The target was the helicase ATP-binding domain of rice DEAD-box ATP-dependent RNA helicase 27.

Target sequence: IPHLLNGKDVMGAAKTGSGKTLAFLIPAIEMLHHAHFMPRNGTGVVVVCPTRELAIQTHNVAKELMKYHSQTLGYIIGGNGRRGEADQLAKGVNLLVATPGRLLDHLQNTKGFIYRRLKCLIIDEADRLLEQNFEEDMKQIFKRLPLNRQTVLFSATQTEQVKEFAKLSFEKNEES

Starting nanobody, numbered sequentially along the chain: EVQLVESGGGLVQAGGSLRLSCVASGITLINRVVAWYRQPPGNERDWVATIYKDRTWYADSVKGRFTVSRDNAKNTLYLQMNSLEPEDTATYYCWDFYDDIWGQGTLVTVSS

Co-folded model of the target and the binder:
């Protein structure tokens, strides 16, 4: 039985919209606050979105929720200069909203990107990620992120492909 | 066992009001993100409202007409629905994000 209180992975069926965004951002931001994340700690939460539009919408909700918090917020979605994104990451981004391709690029190639303290990976609209052929990018992302993390996945449809992808995303927390 | 049970649905004329309840057992709703969703006939579930601590959020379509609240002593989430419109007709569900638990739903029908 998965529970967010104990860090277990969760697959939610909630439909897209700002209600779902609030549902995952509120506990993620609370976790960063309680863990006392500072910019030097790097990224503690990554939210992966299938499109730039959804990533921007997610970022805007996070900005409002974090208005009075000391934790840092950023996004990497392409369209902005890659160097500007790399500079942002080097300053320390505690909550990061990203699209898969640009996230993988920075994980592979951006030396100032600190993510070893990652606590939570949130995958939004997994069915759309699969439809848009991001599965291989995501598999590489899973391999590069810390294994001892919580993964939260949302998908409007739960096809067998989505269920298999969720299993891969949940693969192997730290051994006891 | 964790359960969420909605009640308070029914038939109401346009312009009327209803108050929905969601009673939780097996968990305590305090300090949790809990939400109301609705599923219109033949459609997917749509977000309605969310509550966390003393903060509330609403979908644009219900803002100003619906109010979400929580009674911690009764471990109950409420949705006060005023100025109801036929497009509000749906099965309403409460949802606990932390355990990913849905209630069985309560049907609200708004007649013209």
């Amino acid at each position: 039985i998965p529970h967010l209180l104990n860090g277990k992975d969760v697959m939610g069926a909630a439909k897209t919209g700002s209600g779902k965004t609030l549902a995952f951002l509120i506990p993620a931001i609370e976790m960063l606050h309680h863990a006392h994340f500072m910019p030097r700690n790097g990224t503690g939460v990554v939210v992966v979105c299938p499109t730039r539009e959804l990533a921007i919408q997610t970022h805007n909700v996070a900005k409002e929720l974090m208005k009075y918090h000391s934790q840092t917020l950023g996004y990497i979605i392409g369209g902005n200069g890659r160097r500007g994104e790399a500079d942002q990451l080097a300053k320390g981004v505690n909550l990061l909203v990203a699209t898969p391709g640009r996230l993988l690029d920075h994980l592979q190639n951006t030396k100032g990107f600190i993510y070893r303290r990652l606590k939570c990976l949130i995958i939004d609209e997994a069915d759309r990620l699969l439809e848009q052929n991001f599965e291989e990018d995501m598999k590489q992302i899973f391999k590069r992120l810390p294994l001892n993390r919580q993964t939260v996945l949302f998908s409007a449809t739960q096809t067998e492909q989505v269920k298999e992808f969720a299993k891969l995303s949940f693969e192997k927390n730290e051994e006891s | 066992e964790v359960q969420l049970v909605e009640s308070g649905g029914g038939l109401v004329q346009a312009g009327g009001s209803l108050r929905l309840s969601c009673v939780a057992s097996g968990i305590t709703l305090i300090n949790r993100v809990v939400a109301w969703y609705r599923q219109p006939p033949g459609n997917e579930r749509d977000w309605v409202a969310t509550i966390y601590k003393d903060r509330t959020w609403y979908a644009d379509s219900v803002k100003g007409r619906f109010t979400v609240s929580r009674d911690n002593a009764k471990n109950t989430l409420y949705l006060q629905m005023n100025s109801l419109e036929p497009e509000d007709t749906a099965t309403y569900y409460c949802w606990d994000f932390y355990d990913d638990i849905w209630g069985q739903g309560t049907l609200v029908t708004v007649s013209s």

All structures and binding effects here came from computer prediction, with none measured in the lab.

The first mutant was T50Q+K53G, both in the binder's CDR2. Thr50 had grazed the target's Gly19 and Leu22, while Lys53 formed a salt bridge with its Glu30. We expected weaker binding than from the parent, the best design so far. The mutant could not be placed confidently, perhaps because glycine gave up the charge pair or glutamine crowded the surface.

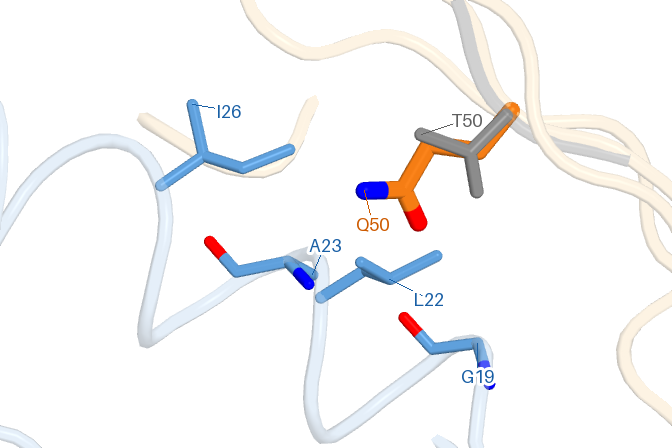
T50Q overlaid on the parent's pose by target Gly19 and Leu22, with the old side chain gray, the new one orange and target residues blue. These views use one predicted model apiece and draw its polar contacts as dashes; the description keeps to bonds found in a majority of the models.

W57F+F97Y+D99N spanned two loops. In CDR2, Trp57 had packed against the target's Leu22, Ile26 and Leu65. In CDR3, Phe97 lay against target Leu4, Ala23, Phe24, Pro27 and Phe154, and Asp99 brushed His3. The mutant was predicted to bind better and became the parent.

The pose shifted. Phe57 now met target Leu22, Glu64 and Leu65, Tyr97 met Ile1, Ile26 and Pro27, and Asn99 had no lasting partner. The binder lost its contacts with Lys20 and Ala23, but its Tyr52 and Arg55 reached Leu65 and its Tyr98 hydrogen-bonded to Glu30. The gain may have come from this reseating as a whole.

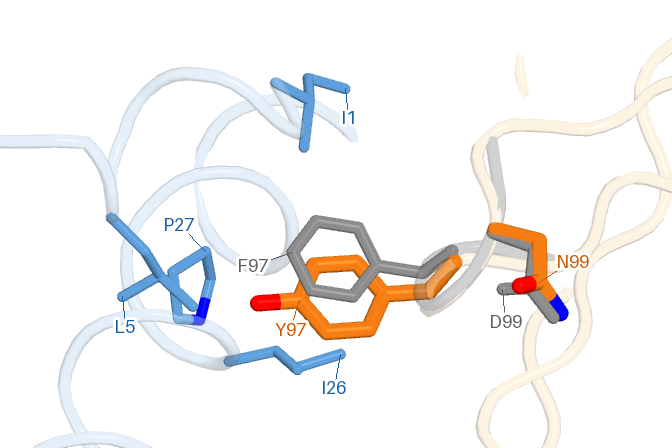
F97Y and D99N near target Ile1, Ile26 and Pro27, with the old binder overlaid on the new pose.

In D54N+F57H+D100Y, the binder's Asp54 had only skimmed target Tyr68, Phe57 had rested on Leu22, Glu64 and Leu65, and Asp100 had no regular contact. This was probably a far weaker binder than the parent. No reliable pose emerged. Polar histidine may have suited the leucines poorly, though the other replacements could have contributed.

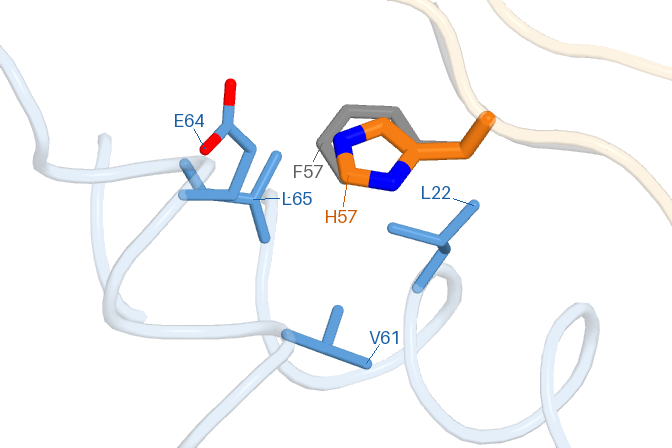
F57H overlaid on the parent's pose beside target Leu22, Glu64 and Leu65.

R55S+D100N replaced CDR2's Arg55, which had hydrogen-bonded to the backbone of target Glu64 and Leu65, and the unengaged Asp100 in CDR3. The computed verdict was an improved binder, and both replacements were kept. Ser55 packed against Glu64 and hydrogen-bonded to it, while the binder's Asn100 and Trp95 reached target Pro2. These gains apparently outweighed losing the salt bridge from Lys53 to Glu30.

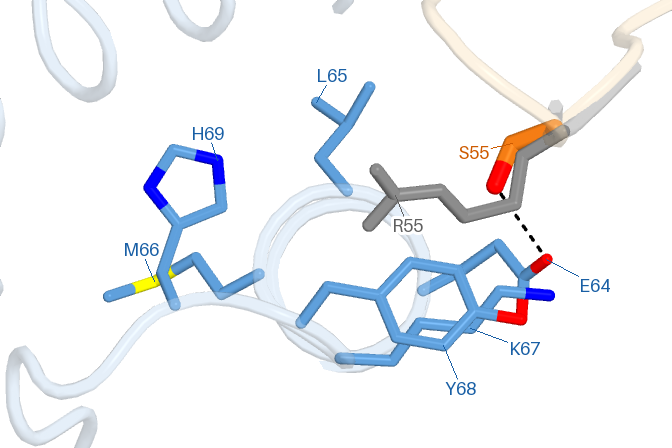
R55S beside the target stretch from Glu64 to His69.

S55A on its own removed the hydroxyl that had bonded to target Glu64. It came out as a weaker predicted hit than the parent. Alanine still packed on Glu64 but made no hydrogen bond, suggesting that the polar interaction mattered beyond simple contact.

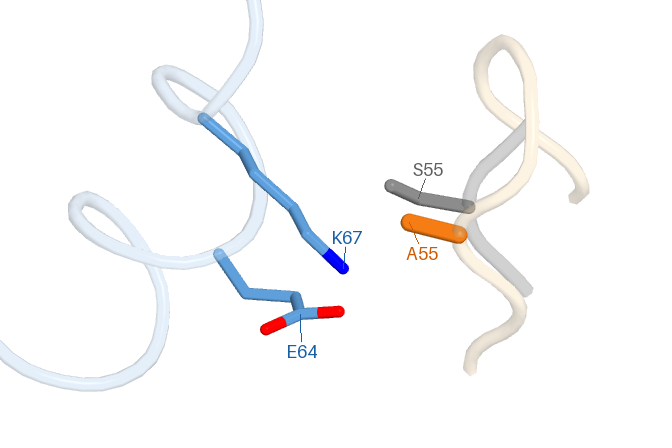
S55A near target Glu64 and Lys67.

S55E+N100L changed the same serine, along with the asparagine resting on target Pro2. All told, the mutant was predicted to bind far more weakly. Its position on the target was uncertain. Glutamate beside Glu64 would bring like charges together, a plausible cause, though the leucine's part could not be separated.

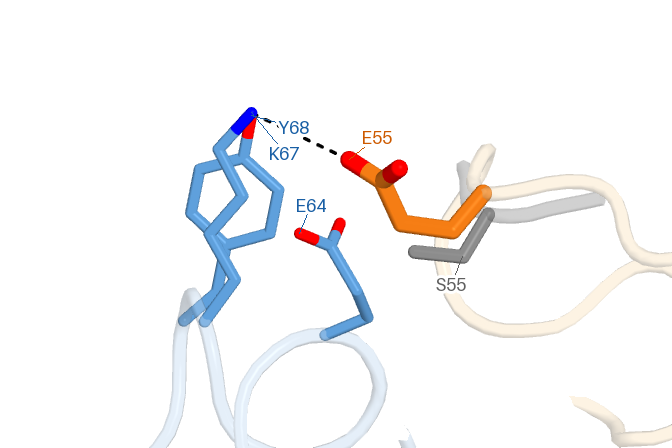
S55E near target Glu64, Lys67 and Tyr68.

Y52I+F57Y+Y97G altered three aromatic residues. The binder's Tyr52 had hydrogen-bonded to target Glu30 and His69 and packed on Leu65, Phe57 had covered Leu22, Glu64 and Leu65, and Tyr97 lay on Pro27. We expected binding well below the parent's. There was no convincing pose, possibly because isoleucine could not make Tyr52's hydrogen bonds and glycine left no ring to pack.

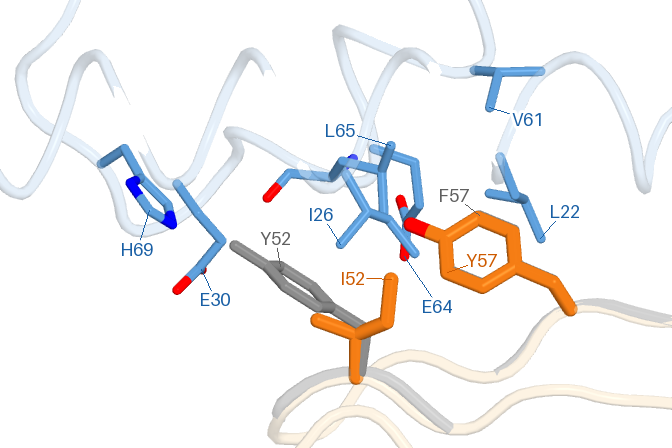
Y52I and F57Y overlaid on the parent's pose, with target Leu22, Glu30, Leu65 and His69.

F57W+Y97F+N99E restored the starting residues at two sites, where Phe57 had contacted the target's leucine patch and Tyr97 its Pro27. It also replaced Asn99, which had no steady partner. These replacements were predicted to leave a poorer binder. The pose was unresolved, so the contacts offered no explanation, although the starting rings may have fitted the shifted interface less well.

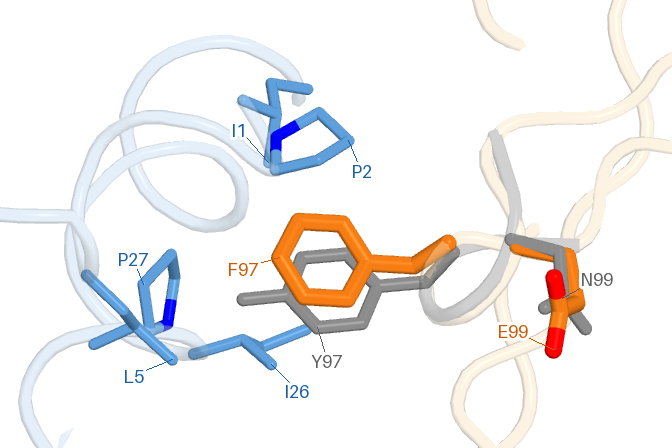
Y97F and N99E overlaid on the parent's pose near target Ile1, Pro2 and Pro27.

Y52F+Y58N took the hydroxyl from Tyr52, the partner of target Glu30 and His69, and replaced Tyr58, which had only brushed Ser18. Versus the parent, this was probably a much weaker binder. It found no dependable placement. Since phenylalanine kept the ring, suspicion fell on the missing hydroxyl, though Y58N could not be excluded.

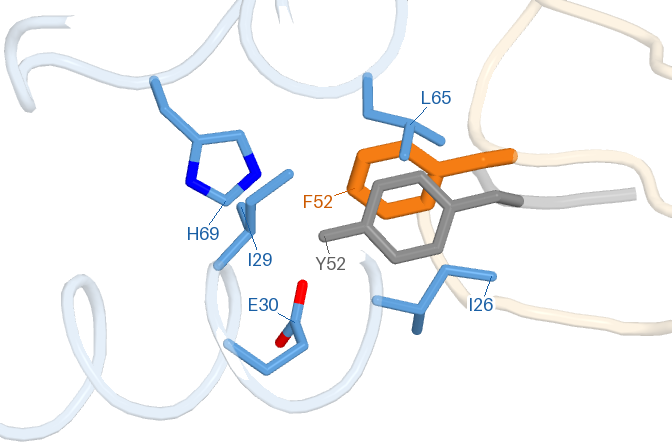
Y52F among target Ile26, Glu30, Leu65 and His69.

Y52R+F57L+W95L replaced the binder's rings at target Glu30 and His69, at the leucine patch, and at Pro2, respectively. The predicted verdict was a badly impaired binder. No trustworthy complex formed. Arginine could in principle pair with Glu30, but that apparently did not make up for losing the flat aromatic surfaces.

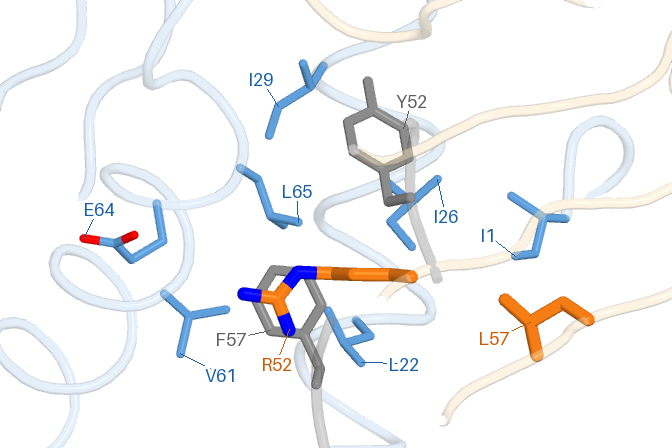
Y52R and F57L near target Leu22, Ile26, Glu64 and Leu65.

Y52I+F57L+N100H again changed the hydrogen-bonding Tyr52 and the leucine-facing Phe57, this time with Asn100, which had touched target Pro2. It was modelled as a far weaker hit than the parent. Its pose remained doubtful. Isoleucine and leucine kept the hydrophobic character, but perhaps lacked the reach and polar tip this surface needed.

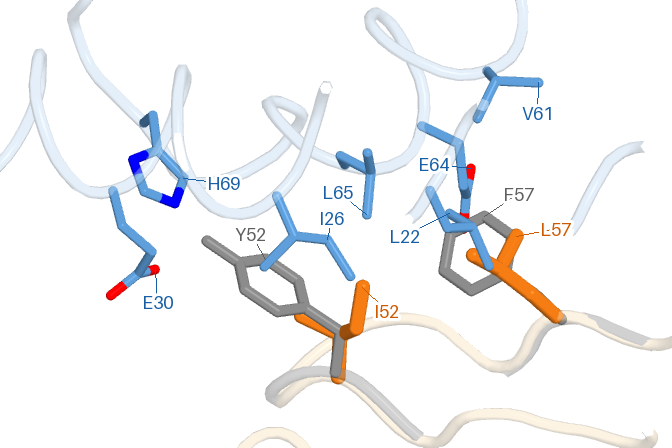
Y52I and F57L overlaid on the parent's pose near target Leu22, Glu30, Leu65 and His69.

Y52L+Y97N left Phe57 alone and replaced the tyrosines facing target Glu30 and Pro27. Overall, it was predicted to bind much more weakly, and it could not be positioned with confidence. Every replacement of Tyr52 so far had fared this way, suggesting an anchor, although each came with other changes.

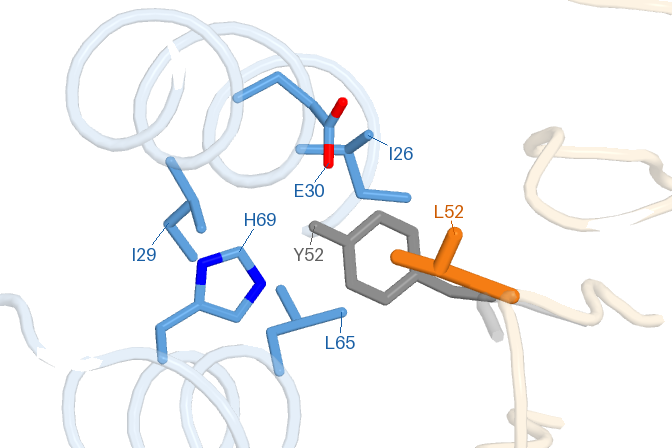
Y52L overlaid on the parent's pose by target Glu30, Leu65 and His69.

Y98V replaced a CDR3 tyrosine that had hydrogen-bonded to target Glu30. We expected stronger binding than from the parent, and Val98 was carried forward. Valine made no steady contact. The binder's Tyr97 moved from target Pro27 to Ala23, and its Trp95 and Asn100 left Pro2. These contacts did not explain the gain, though a smaller side chain may have let the loop settle differently.

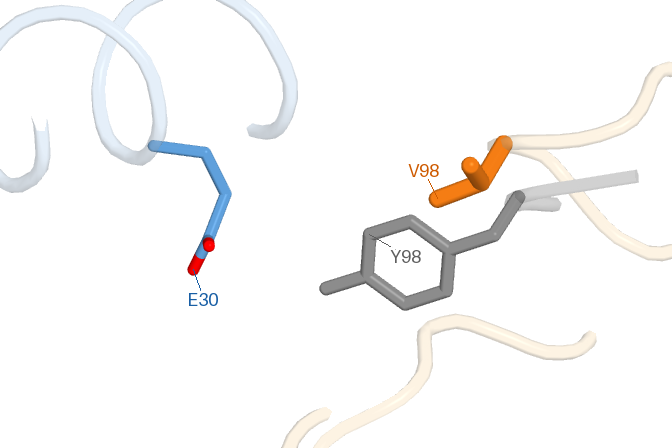
Y98V beside target Glu30.

S55T+N100D changed Ser55, still bonded to target Glu64, and Asn100, which by now packed against and hydrogen-bonded to His3. The pair was predicted to make a poorer binder. Thr55 bonded to target Lys67 instead, and Asp100 hardly reached His3. The binder's Tyr97 traded Ala23 for Pro2 and Pro27, and its Trp95 lost Ile1. Giving up either original hydrogen bond could have been costly.

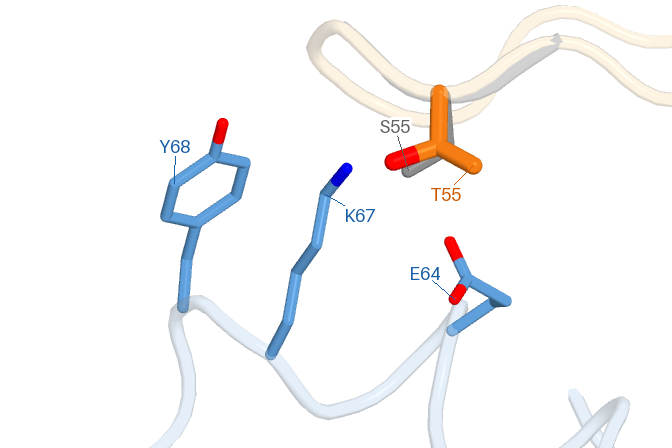
S55T near target Glu64, Lys67 and Tyr68.

In V33A+K53Y+S55K, CDR1's Val33 had packed on target Ile26, while in CDR2 Lys53 had hydrogen-bonded to His69 and Ser55 to Glu64. This was probably a far stronger binder, and it became the parent.

Ala33 kept the Ile26 contact, Tyr53 packed on target Tyr68 and His69, and Lys55 lay against Tyr68 while forming a salt bridge with Glu64. The binder's Tyr52 lost Ile26 and its Phe57 lost Glu64. Aromatic packing and a complementary charge plausibly drove the gain, though no replacement was tested alone.

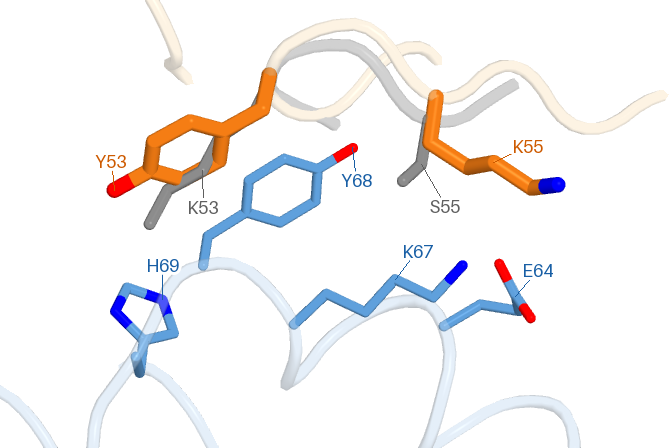
S55K and K53Y against target Glu64, Tyr68 and His69.

D54E+F57Y+Y97F made conservative changes to Asp54, now hydrogen-bonded to target Tyr68, to Phe57 on Leu22 and Leu65, and to Tyr97 on Ile26. The computed verdict was an impaired binder. Tyr57 kept both leucines, Phe97 added Ala23 and Pro27, and the binder's Tyr52 regained Ile26, but Glu54 only grazed Tyr68. The longer acid may have misplaced a hydrogen bond worth more than the added packing.

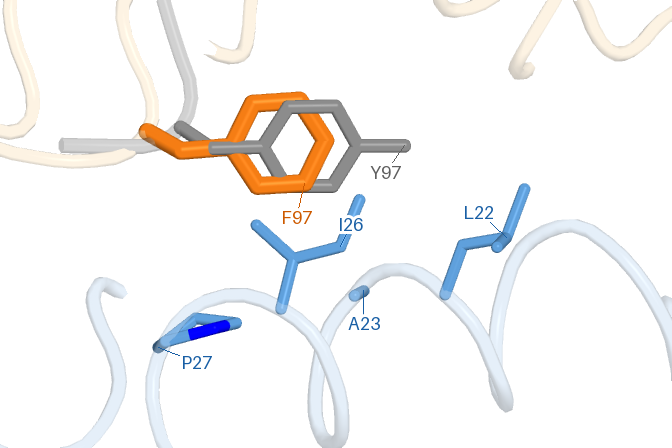
Y97F near target Ala23, Ile26 and Pro27.

The best design overall was therefore the V33A+K53Y+S55K mutant, which had a confidently modelled interface and was predicted to bind far better than the start. Its replacements totalled V33A+K53Y+R55K+W57F+F97Y+Y98V+D99N+D100N.

Final sequence: EVQLVESGGGLVQAGGSLRLSCVASGITLINRAVAWYRQPPGNERDWVATIYYDKTFYADSVKGRFTVSRDNAKNTLYLQMNSLEPEDTATYYCWDYVNNIWGQGTLVTVSS

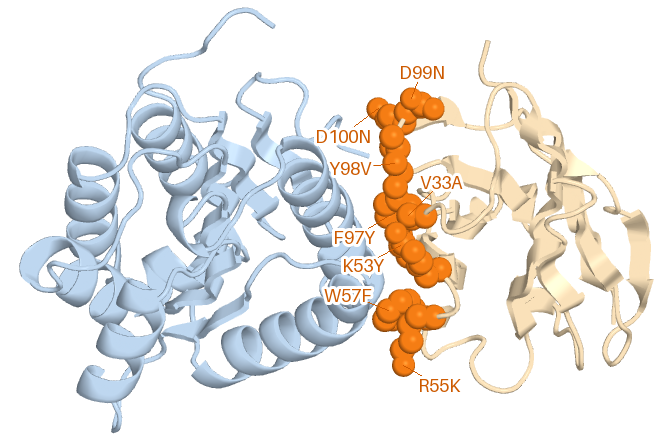
The final complex, with the target pale blue, the binder pale orange and side chains that differ from the start as orange spheres.

For this target, the predictions favored a binder led by CDR2. They preferred tyrosine at binder position 52 to hydrogen-bond with target Glu30 and His69, an aromatic at 53 against Tyr68 and His69, and aspartate at 54 to bond with Tyr68. Position 55 did best engaging Glu64 through serine or, in the top design, lysine, and 57 did best as phenylalanine over Leu22 and Leu65.

Around that core, the binder's framework Asp46 paired with target Lys15, its Trp47 covered Ser18, Gly19 and Leu22, and its Thr50 met Leu22. Ala33 and Tyr97 packed on target Ile26, Trp95 on Ile1, and Asn100 bonded to His3, while valine was preferred to tyrosine at 98.

The predictions argued against replacing Tyr52, putting alanine, threonine or an acid at 55, lengthening Asp54, or stripping the rings from 57 and 97. Only S55A and Y98V were tested singly, so the other preferences remain inferences from combined changes.